Nanobody variants against a bacterial ABM domain-containing protein

Target sequence: MIITVARVTDLDRFLEIFRTLGAEKRGEHGCRSARVYIDPDDAQRVWSIFDWDEKDYAGFLLDPEIPAIARQLALQGPPVHVDAAIELEA

Starting nanobody, numbered sequentially along the chain: EVQLVESGGGLVQAGGSLRLSCVASGIGANLNGMAWYRQPPGNERDWVATILGDRIKYADSVKGRFTVSRDNAKNTLYLQMNSLEPEDTATYYCWDVRRFIWGQGTLVTVSS

Predicted complex (target, then binder):
């Protein structure tokens, strides 16, 4: 599971690219699903949750086409990859 | 805020060498996943090389001539360019693959 947090300048534009060009590229690299959540305290902060193996995500990051897609996402700053502090069985 | 600044560009004769640097600065700056791109005059940016963890990949056009390395103590990414050819003329940019940040670029001109 991969989690990223980013601020966006235009949520509609972000979601448009996220579900089109972004989805195509994620699918090429084995992403199984994606969910976007809007931060309740900041309407321009999005949390993206991906069902994605770390190995396949690393392959995605190596893809040279990513910068052209990222340019279109209306990001207000760098996304942050969020790691689990703890993992428990219930 | 993470910022990337390239340097080391200049004029060089064909067959020559240059080393480019990309310094990452700011809170959270690191070199965990970095890439080099280049933009020839009047053209789109082309991928040159990517380093992610222990993996390094190169575009076919630069394999054997260019080497990517990093010095984590200095937060500096390097591109060693050998056997330069006129078609290597471009503005070279570093890119943070996780943060989607570009540097401002450094111009390399290779004269025949």
């Amino acid at each position: 599971m991969i989690i990223t947090v980013a601020r966006v300048t235009d949520l509609d534009r972000f979601l448009e690219i996220f579900r089109t060009l972004g989805a195509e590229k994620r699918g090429e690299h084995g992403c199984r699903s994606a969910r976007v959540y809007i931060d309740p305290d900041d309407a321009q902060r999005v949390w993206s949750i991906f069902d994605w193996d770390e190995k396949d995500y690393a392959g995605f990051l190596l893809d040279p086409e990513i910068p052209a897609i990222a340019r279109q996402l209306a990001l207000q700053g760098p996304p942050v990859h969020v790691d689990a502090a703890i993992e428990l069985e219930a | 805020e993470v910022q990337l600044v390239e340097s080391g560009g200049g004029l060089v004769q064909a067959g020559g060498s240059l080393r480019l640097s990309c310094v990452a600065s700011g809170i959270g700056a690191n070199l965990n996943g970095m890439a080099w791109y280049r933009q020839p005059p009047g053209n789109e940016r082309d991928w040159v090389a990517t380093i992610l963890g222990d993996r390094i990949k190169y575009a076919d056009s630069v394999k054997g001539r260019f080497t990517v390395s990093r010095d984590n103590a200095k937060n500096t990414l390097y591109l060693q360019m050998n056997s330069l050819e006129p078609e290597d003329t471009a503005t070279y940019y570093c890119w943070d693959v996780r943060r989607f940040i570009w540097g401002q670029g450094t111009l390399v001109t290779v004269s025949s």

Every structure and binding outcome here comes from prediction, and none has been measured.

1. F100I changes the binder's CDR3 residue Phe100, which rests against target Ile66, Ala70, Leu75 and Pro79. Predicted affinity following this swap turns out lower, and the starting design remains the parent sequence. The variant has no reliable pose. Isoleucine branches close to the backbone and may fit this nonpolar patch poorly.

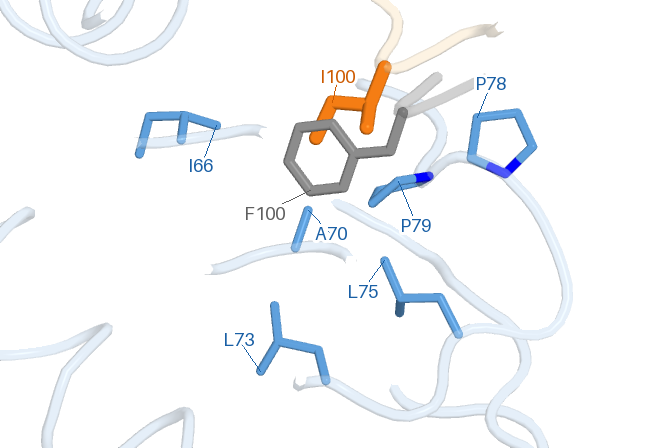
F100I near target Ile66, Ala70, Leu75 and Pro79, with the old side chain gray, the new one orange and the target's residues blue. These views use one predicted model apiece and draw its polar contacts as dashes; the text counts only contacts that most of the models share.

2. R55L replaces a CDR2 arginine lying against target Leu62, and R98K replaces a CDR3 arginine that touches target Leu61 and hydrogen-bonds to His81. If both are introduced, the predicted verdict for binding is impairment, so neither is kept. Docking becomes uncertain. Lysine might miss the hydrogen bond, though either swap could be responsible.

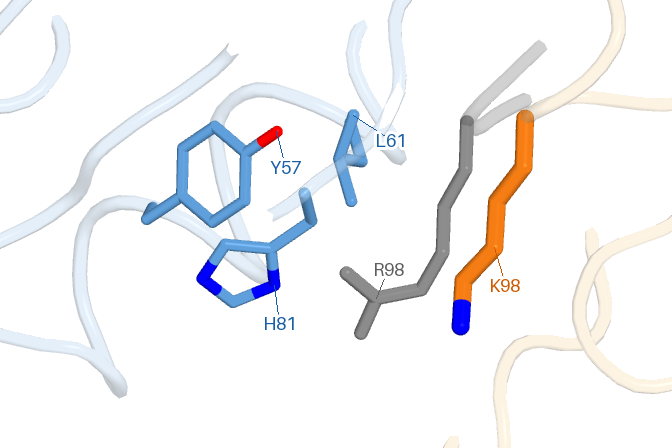
R98K beside target Tyr57, Leu61 and His81.

3. R98W and F100L alter the binder's contacts with target Leu61 and His81 and with the patch around Ala70, respectively. The pair is predicted to be affinity-reducing and is dropped. No dependable pose emerges. Tryptophan may be too bulky here, but its effect cannot be separated from that of leucine.

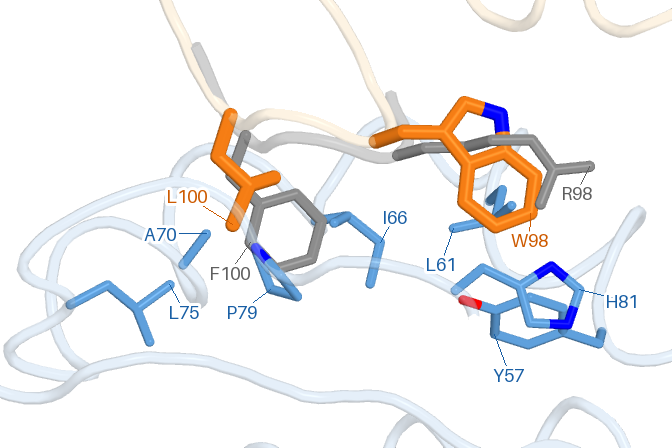
R98W and F100L among target Leu61, His81, Ile66, Ala70, Leu75 and Pro79.

4. T50D and L52E put acids in CDR2, where Thr50 touches target Leu62 and Leu52 covers target Ala58, Leu61 and Leu62. Modelled affinity turns out lower, and the parent sequence stands. The binder's placement is unresolved, plausibly because burying charges against a nonpolar helix costs them their water without supplying a partner.

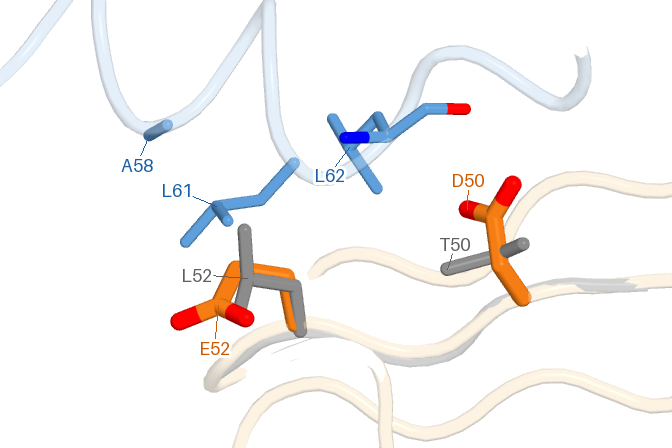
T50D and L52E near target Ala58, Leu61 and Leu62, laid onto the parent's pose.

5. T50S trims a methyl group from the binder residue beside target Leu62, while I101P changes the CDR3 residue on target Pro78. With both introduced, the computed verdict is impairment, and they are set aside. The pose is uncertain. Proline restricts the backbone and could distort CDR3, although it is not tested alone.

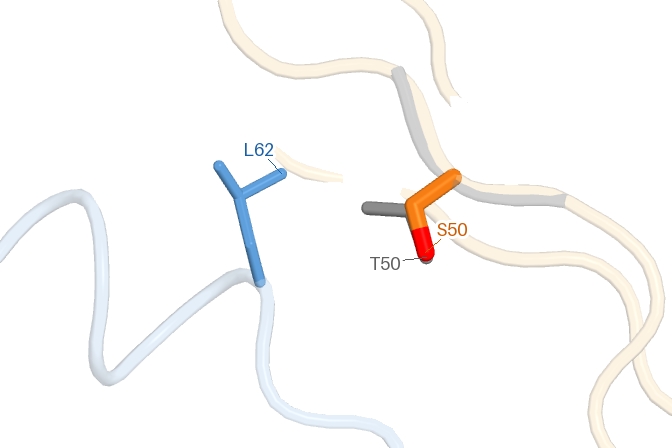
T50S next to target Leu62, laid onto the parent's pose.

6. R55I and R98Y replace the binder arginines facing target Leu62 and target Leu61 and His81, respectively. The pair is predicted to be strongly affinity-enhancing, and this variant becomes the parent sequence. Ile55 sits against Leu62, and Tyr98 lies against Leu61 and His81. The hydrogen bond to His81 disappears, as does binder Lys57's contact with Leu62. Uncharged side chains probably suit this leucine-rich surface better, though neither swap can be credited alone.

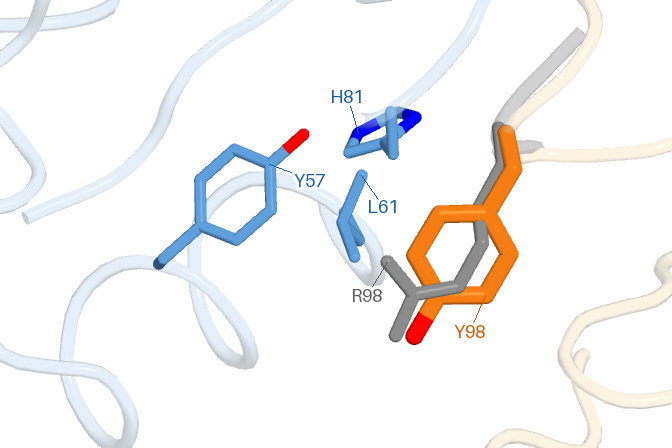
R98Y beside target Tyr57, Leu61 and His81.

7. L52F, I55F, V97I and F100Y each enlarge a binder side chain. Leu52 and Ile55 meet the target helix carrying Leu62, Val97 in CDR3 touches target Leu61, and Phe100 covers the Ala70 patch. Predicted affinity turns out far lower, and all are discarded. No convincing pose forms, perhaps because the added bulk crowds the interface.

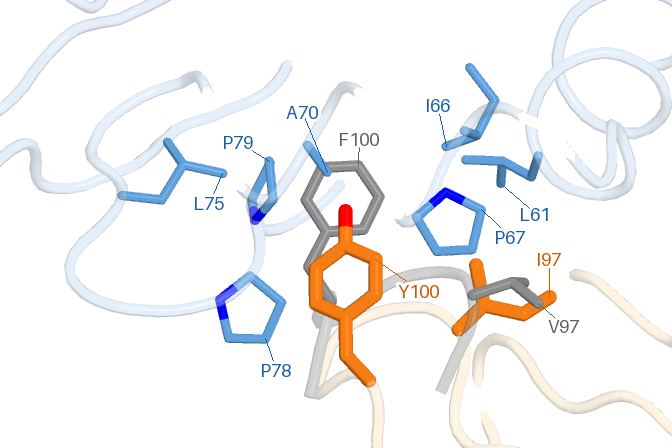
V97I and F100Y near target Leu61, Ile66, Pro67, Ala70, Leu75 and Pro79.

8. I101M changes a binder residue that now only grazes target Pro78. If it is introduced, the predicted verdict is improvement, and Met101 joins the parent sequence. Methionine makes fuller contact with Pro78, probably because its longer, flexible chain reaches the ring more easily.

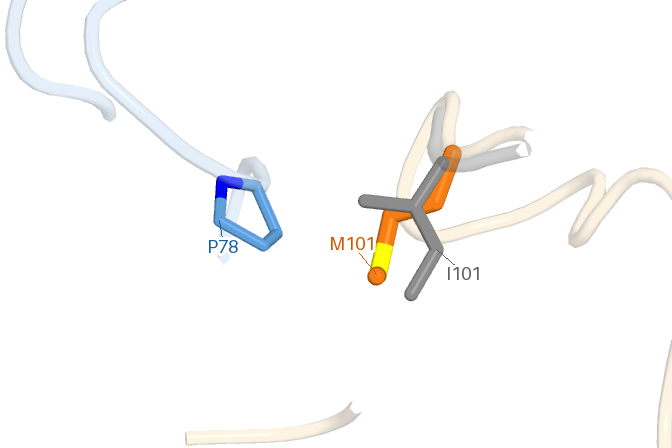
I101M beside target Pro78.

9. W95A removes the CDR3 indole resting on target Pro67, and V97L lengthens the side chain on target Leu61. The combination is computed to be sharply affinity-reducing and is not retained. The binder has no settled placement. Aromatic rings pack well against proline, so losing tryptophan is a likely cause, though V97L may contribute.

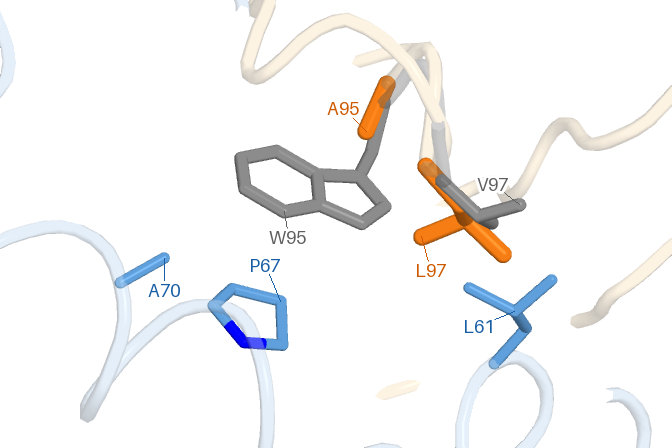
W95A and V97L near target Leu61, Pro67 and Ala70, laid onto the parent's pose.

10. I55F alters the binder's contact with target Leu62, and F100H puts a polar ring where phenylalanine meets target Ile66, Ala70, Leu75 and Pro79. Expected affinity turns out much lower, leaving the parent sequence unchanged. The pose is unreliable. Histidine may lack polar partners here, or Phe55 may be too large.

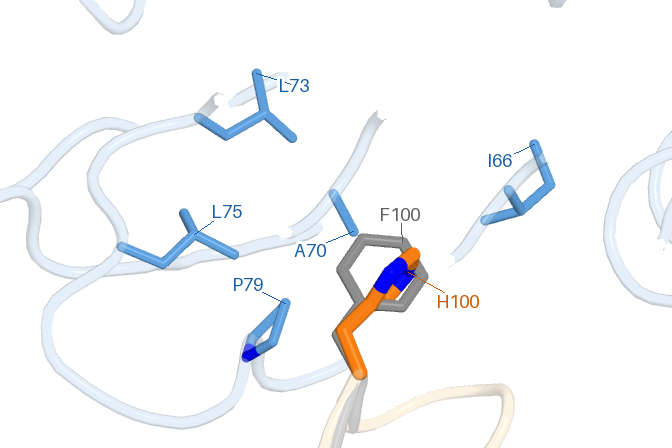
F100H near target Ile66, Ala70, Leu75 and Pro79, laid onto the parent's pose.

11. F100Q alone replaces the binder's ring on that same patch with an amide. The predicted verdict is severe impairment, so Phe100 stays. No trustworthy complex emerges. This isolated swap suggests that the patch needs a nonpolar partner, since it offers an amide little to hydrogen-bond with.

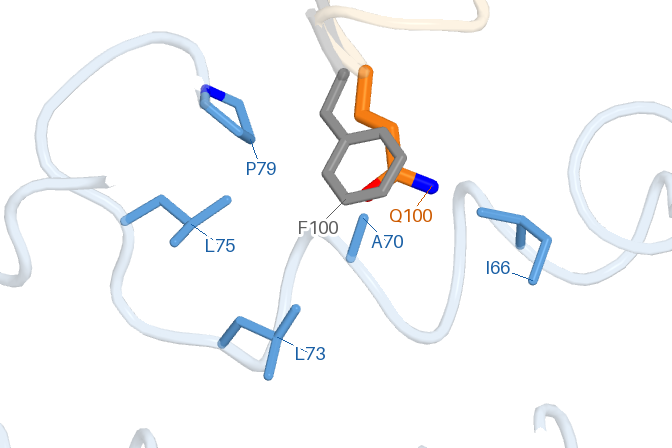
F100Q near target Ile66, Ala70, Leu75 and Pro79, laid onto the parent's pose.

12. L52V, W95K, R99A and F100M change binder residues touching, respectively, the target's Ala58 to Leu62 stretch, Pro67, Pro78 and the Ala70 patch. The set is predicted to be strongly affinity-reducing and is dropped. Docking is unresolved. Thinning several contacts while putting a charge near Pro67 could explain this, but no single cause is identifiable.

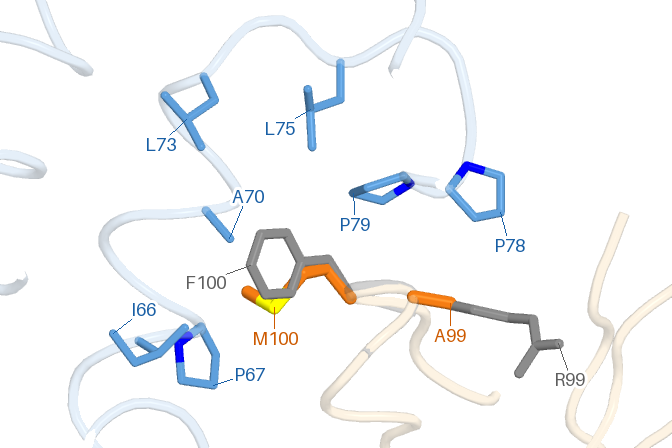
R99A and F100M near target Ile66, Ala70, Leu75, Pro78 and Pro79, laid onto the parent's pose.

13. L31V and N32D change CDR1 residues with no consistent target contact. They come with F100L, at the target's Ala70 patch, and M101I, at target Pro78. Predicted affinity turns out higher, and all four enter the parent sequence. Leu100 keeps Ala70 and Pro79 but loses Ile66 and Leu75, Ile101 touches Pro78, and the CDR1 pair still makes no lasting contact. These contacts do not explain the gain. Leucine is tolerated at 100 here, unlike in variant 3, where it accompanies Trp98.

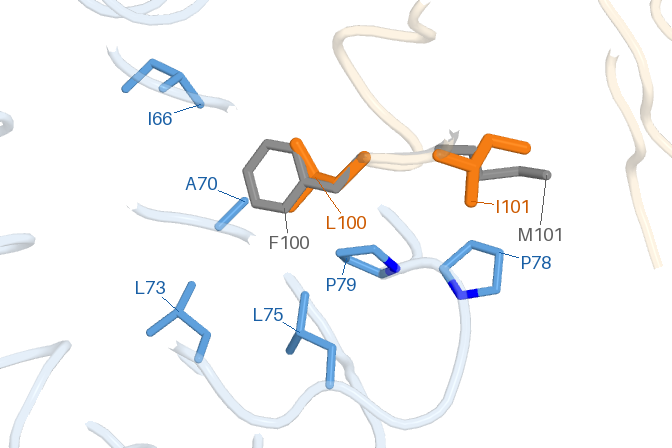
F100L and M101I near target Ile66, Ala70, Leu75, Pro78 and Pro79.

14. Y98I removes the binder's ring from target Leu61 and His81, while R99Y replaces the arginine lying along target Pro78. With both introduced, the modelled verdict is heavy impairment, and neither carries forward. The pose is uncertain. Isoleucine may not span Leu61 and His81, or tyrosine may fit poorly at 99.

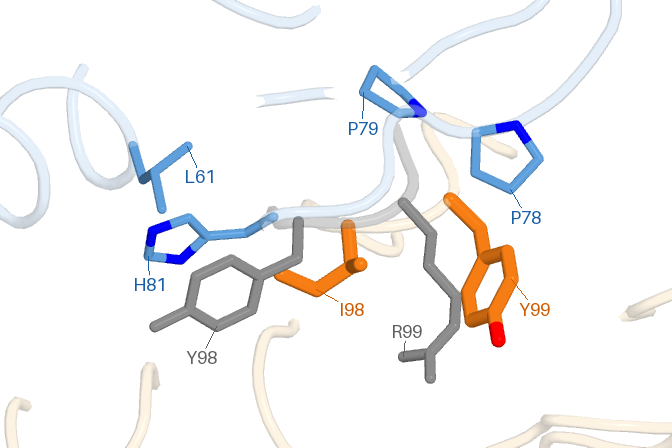
Y98I and R99Y near target Leu61, Pro78, Pro79 and His81.

15. L52F, V97T and Y98F alter the binder residues surrounding target Leu61, and R99Q shortens the one on target Pro78. The group is predicted to be strongly affinity-reducing, so the parent sequence holds. No reliable pose is found. Crowding by Phe52, also present in variant 7, or a polar Thr97 against leucine could be responsible, as could the other swaps.

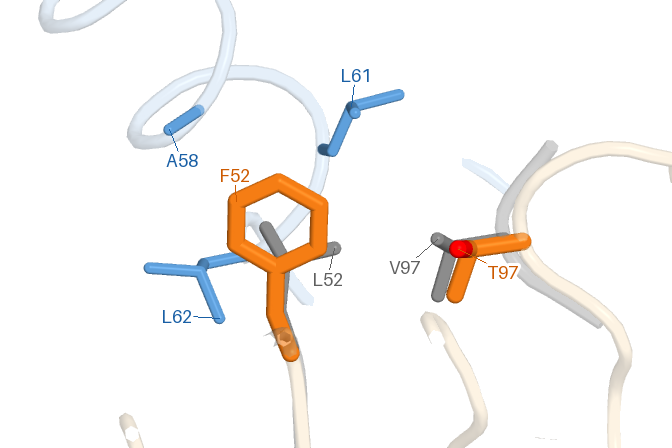
L52F and V97T near target Ala58, Leu61 and Leu62, laid onto the parent's pose.

16. T50S shortens the binder residue on target Leu62, and I101M restores methionine beside target Pro78. Computed affinity turns out higher, and both are kept. Ser50 and Met101 only brush those partners, so the contacts leave the gain unexplained. Serine's acceptance here makes proline the likelier problem in variant 5, although the parent sequences differ.

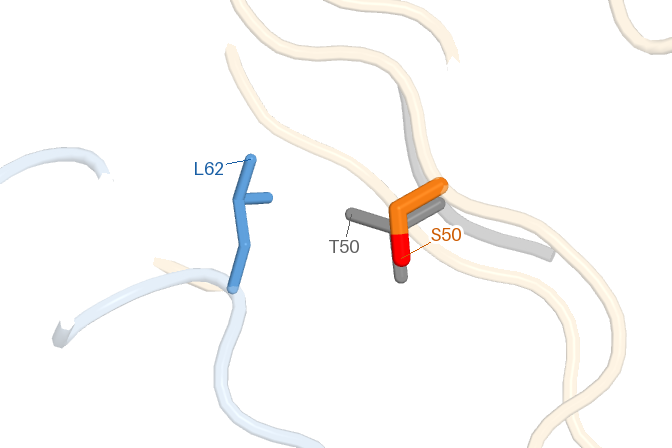
T50S next to target Leu62.

Variant 16 is the best design overall, with a confidently modelled interface and far better predicted binding than the start. It carries L31V, N32D, T50S, R55I, R98Y, F100L and I101M.

Final sequence: EVQLVESGGGLVQAGGSLRLSCVASGIGANVDGMAWYRQPPGNERDWVASILGDIIKYADSVKGRFTVSRDNAKNTLYLQMNSLEPEDTATYYCWDVYRLMWGQGTLVTVSS

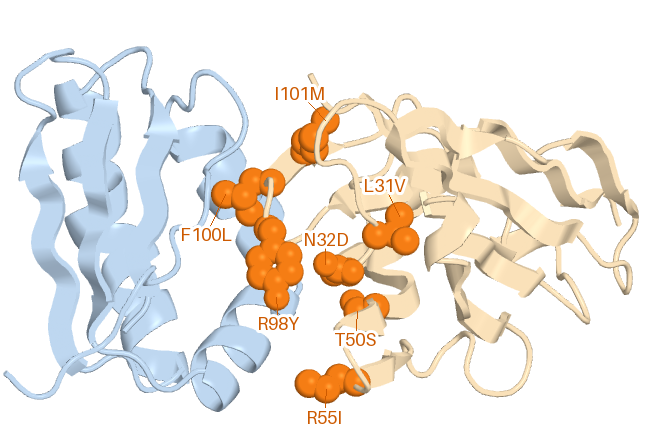
The final complex, with the target pale blue, the binder pale orange and side chains that differ from the start as orange spheres.

The predictions favor a binder that covers this target's leucines and prolines with closely fitting, mostly nonpolar side chains. Binder Leu52, Ile55 and Val97 cover the helical surface at target Ala58, Leu61 and Leu62, and Tyr98 spans Leu61 and His81. Replacing the arginines at 55 and 98 together with isoleucine and tyrosine gives the one large predicted gain. Binder aromatics meet the target's prolines, with Trp95, Tyr37 and Trp102 on Pro67 and Trp47 on Pro64. Framework Tyr37 also hydrogen-bonds to the Pro64 backbone, though the framework positions are never varied. Position 100 favors leucine or phenylalanine against target Ala70 and Pro79, binder Arg99 stays on Pro78, and 101 accepts methionine or isoleucine.

The predictions argue most directly against glutamine or isoleucine at 100, each tested alone. Evidence from combined swaps also cautions against acids at 50 and 52, phenylalanine at 52 or 55, proline at 101, and replacing Trp95 or Arg99.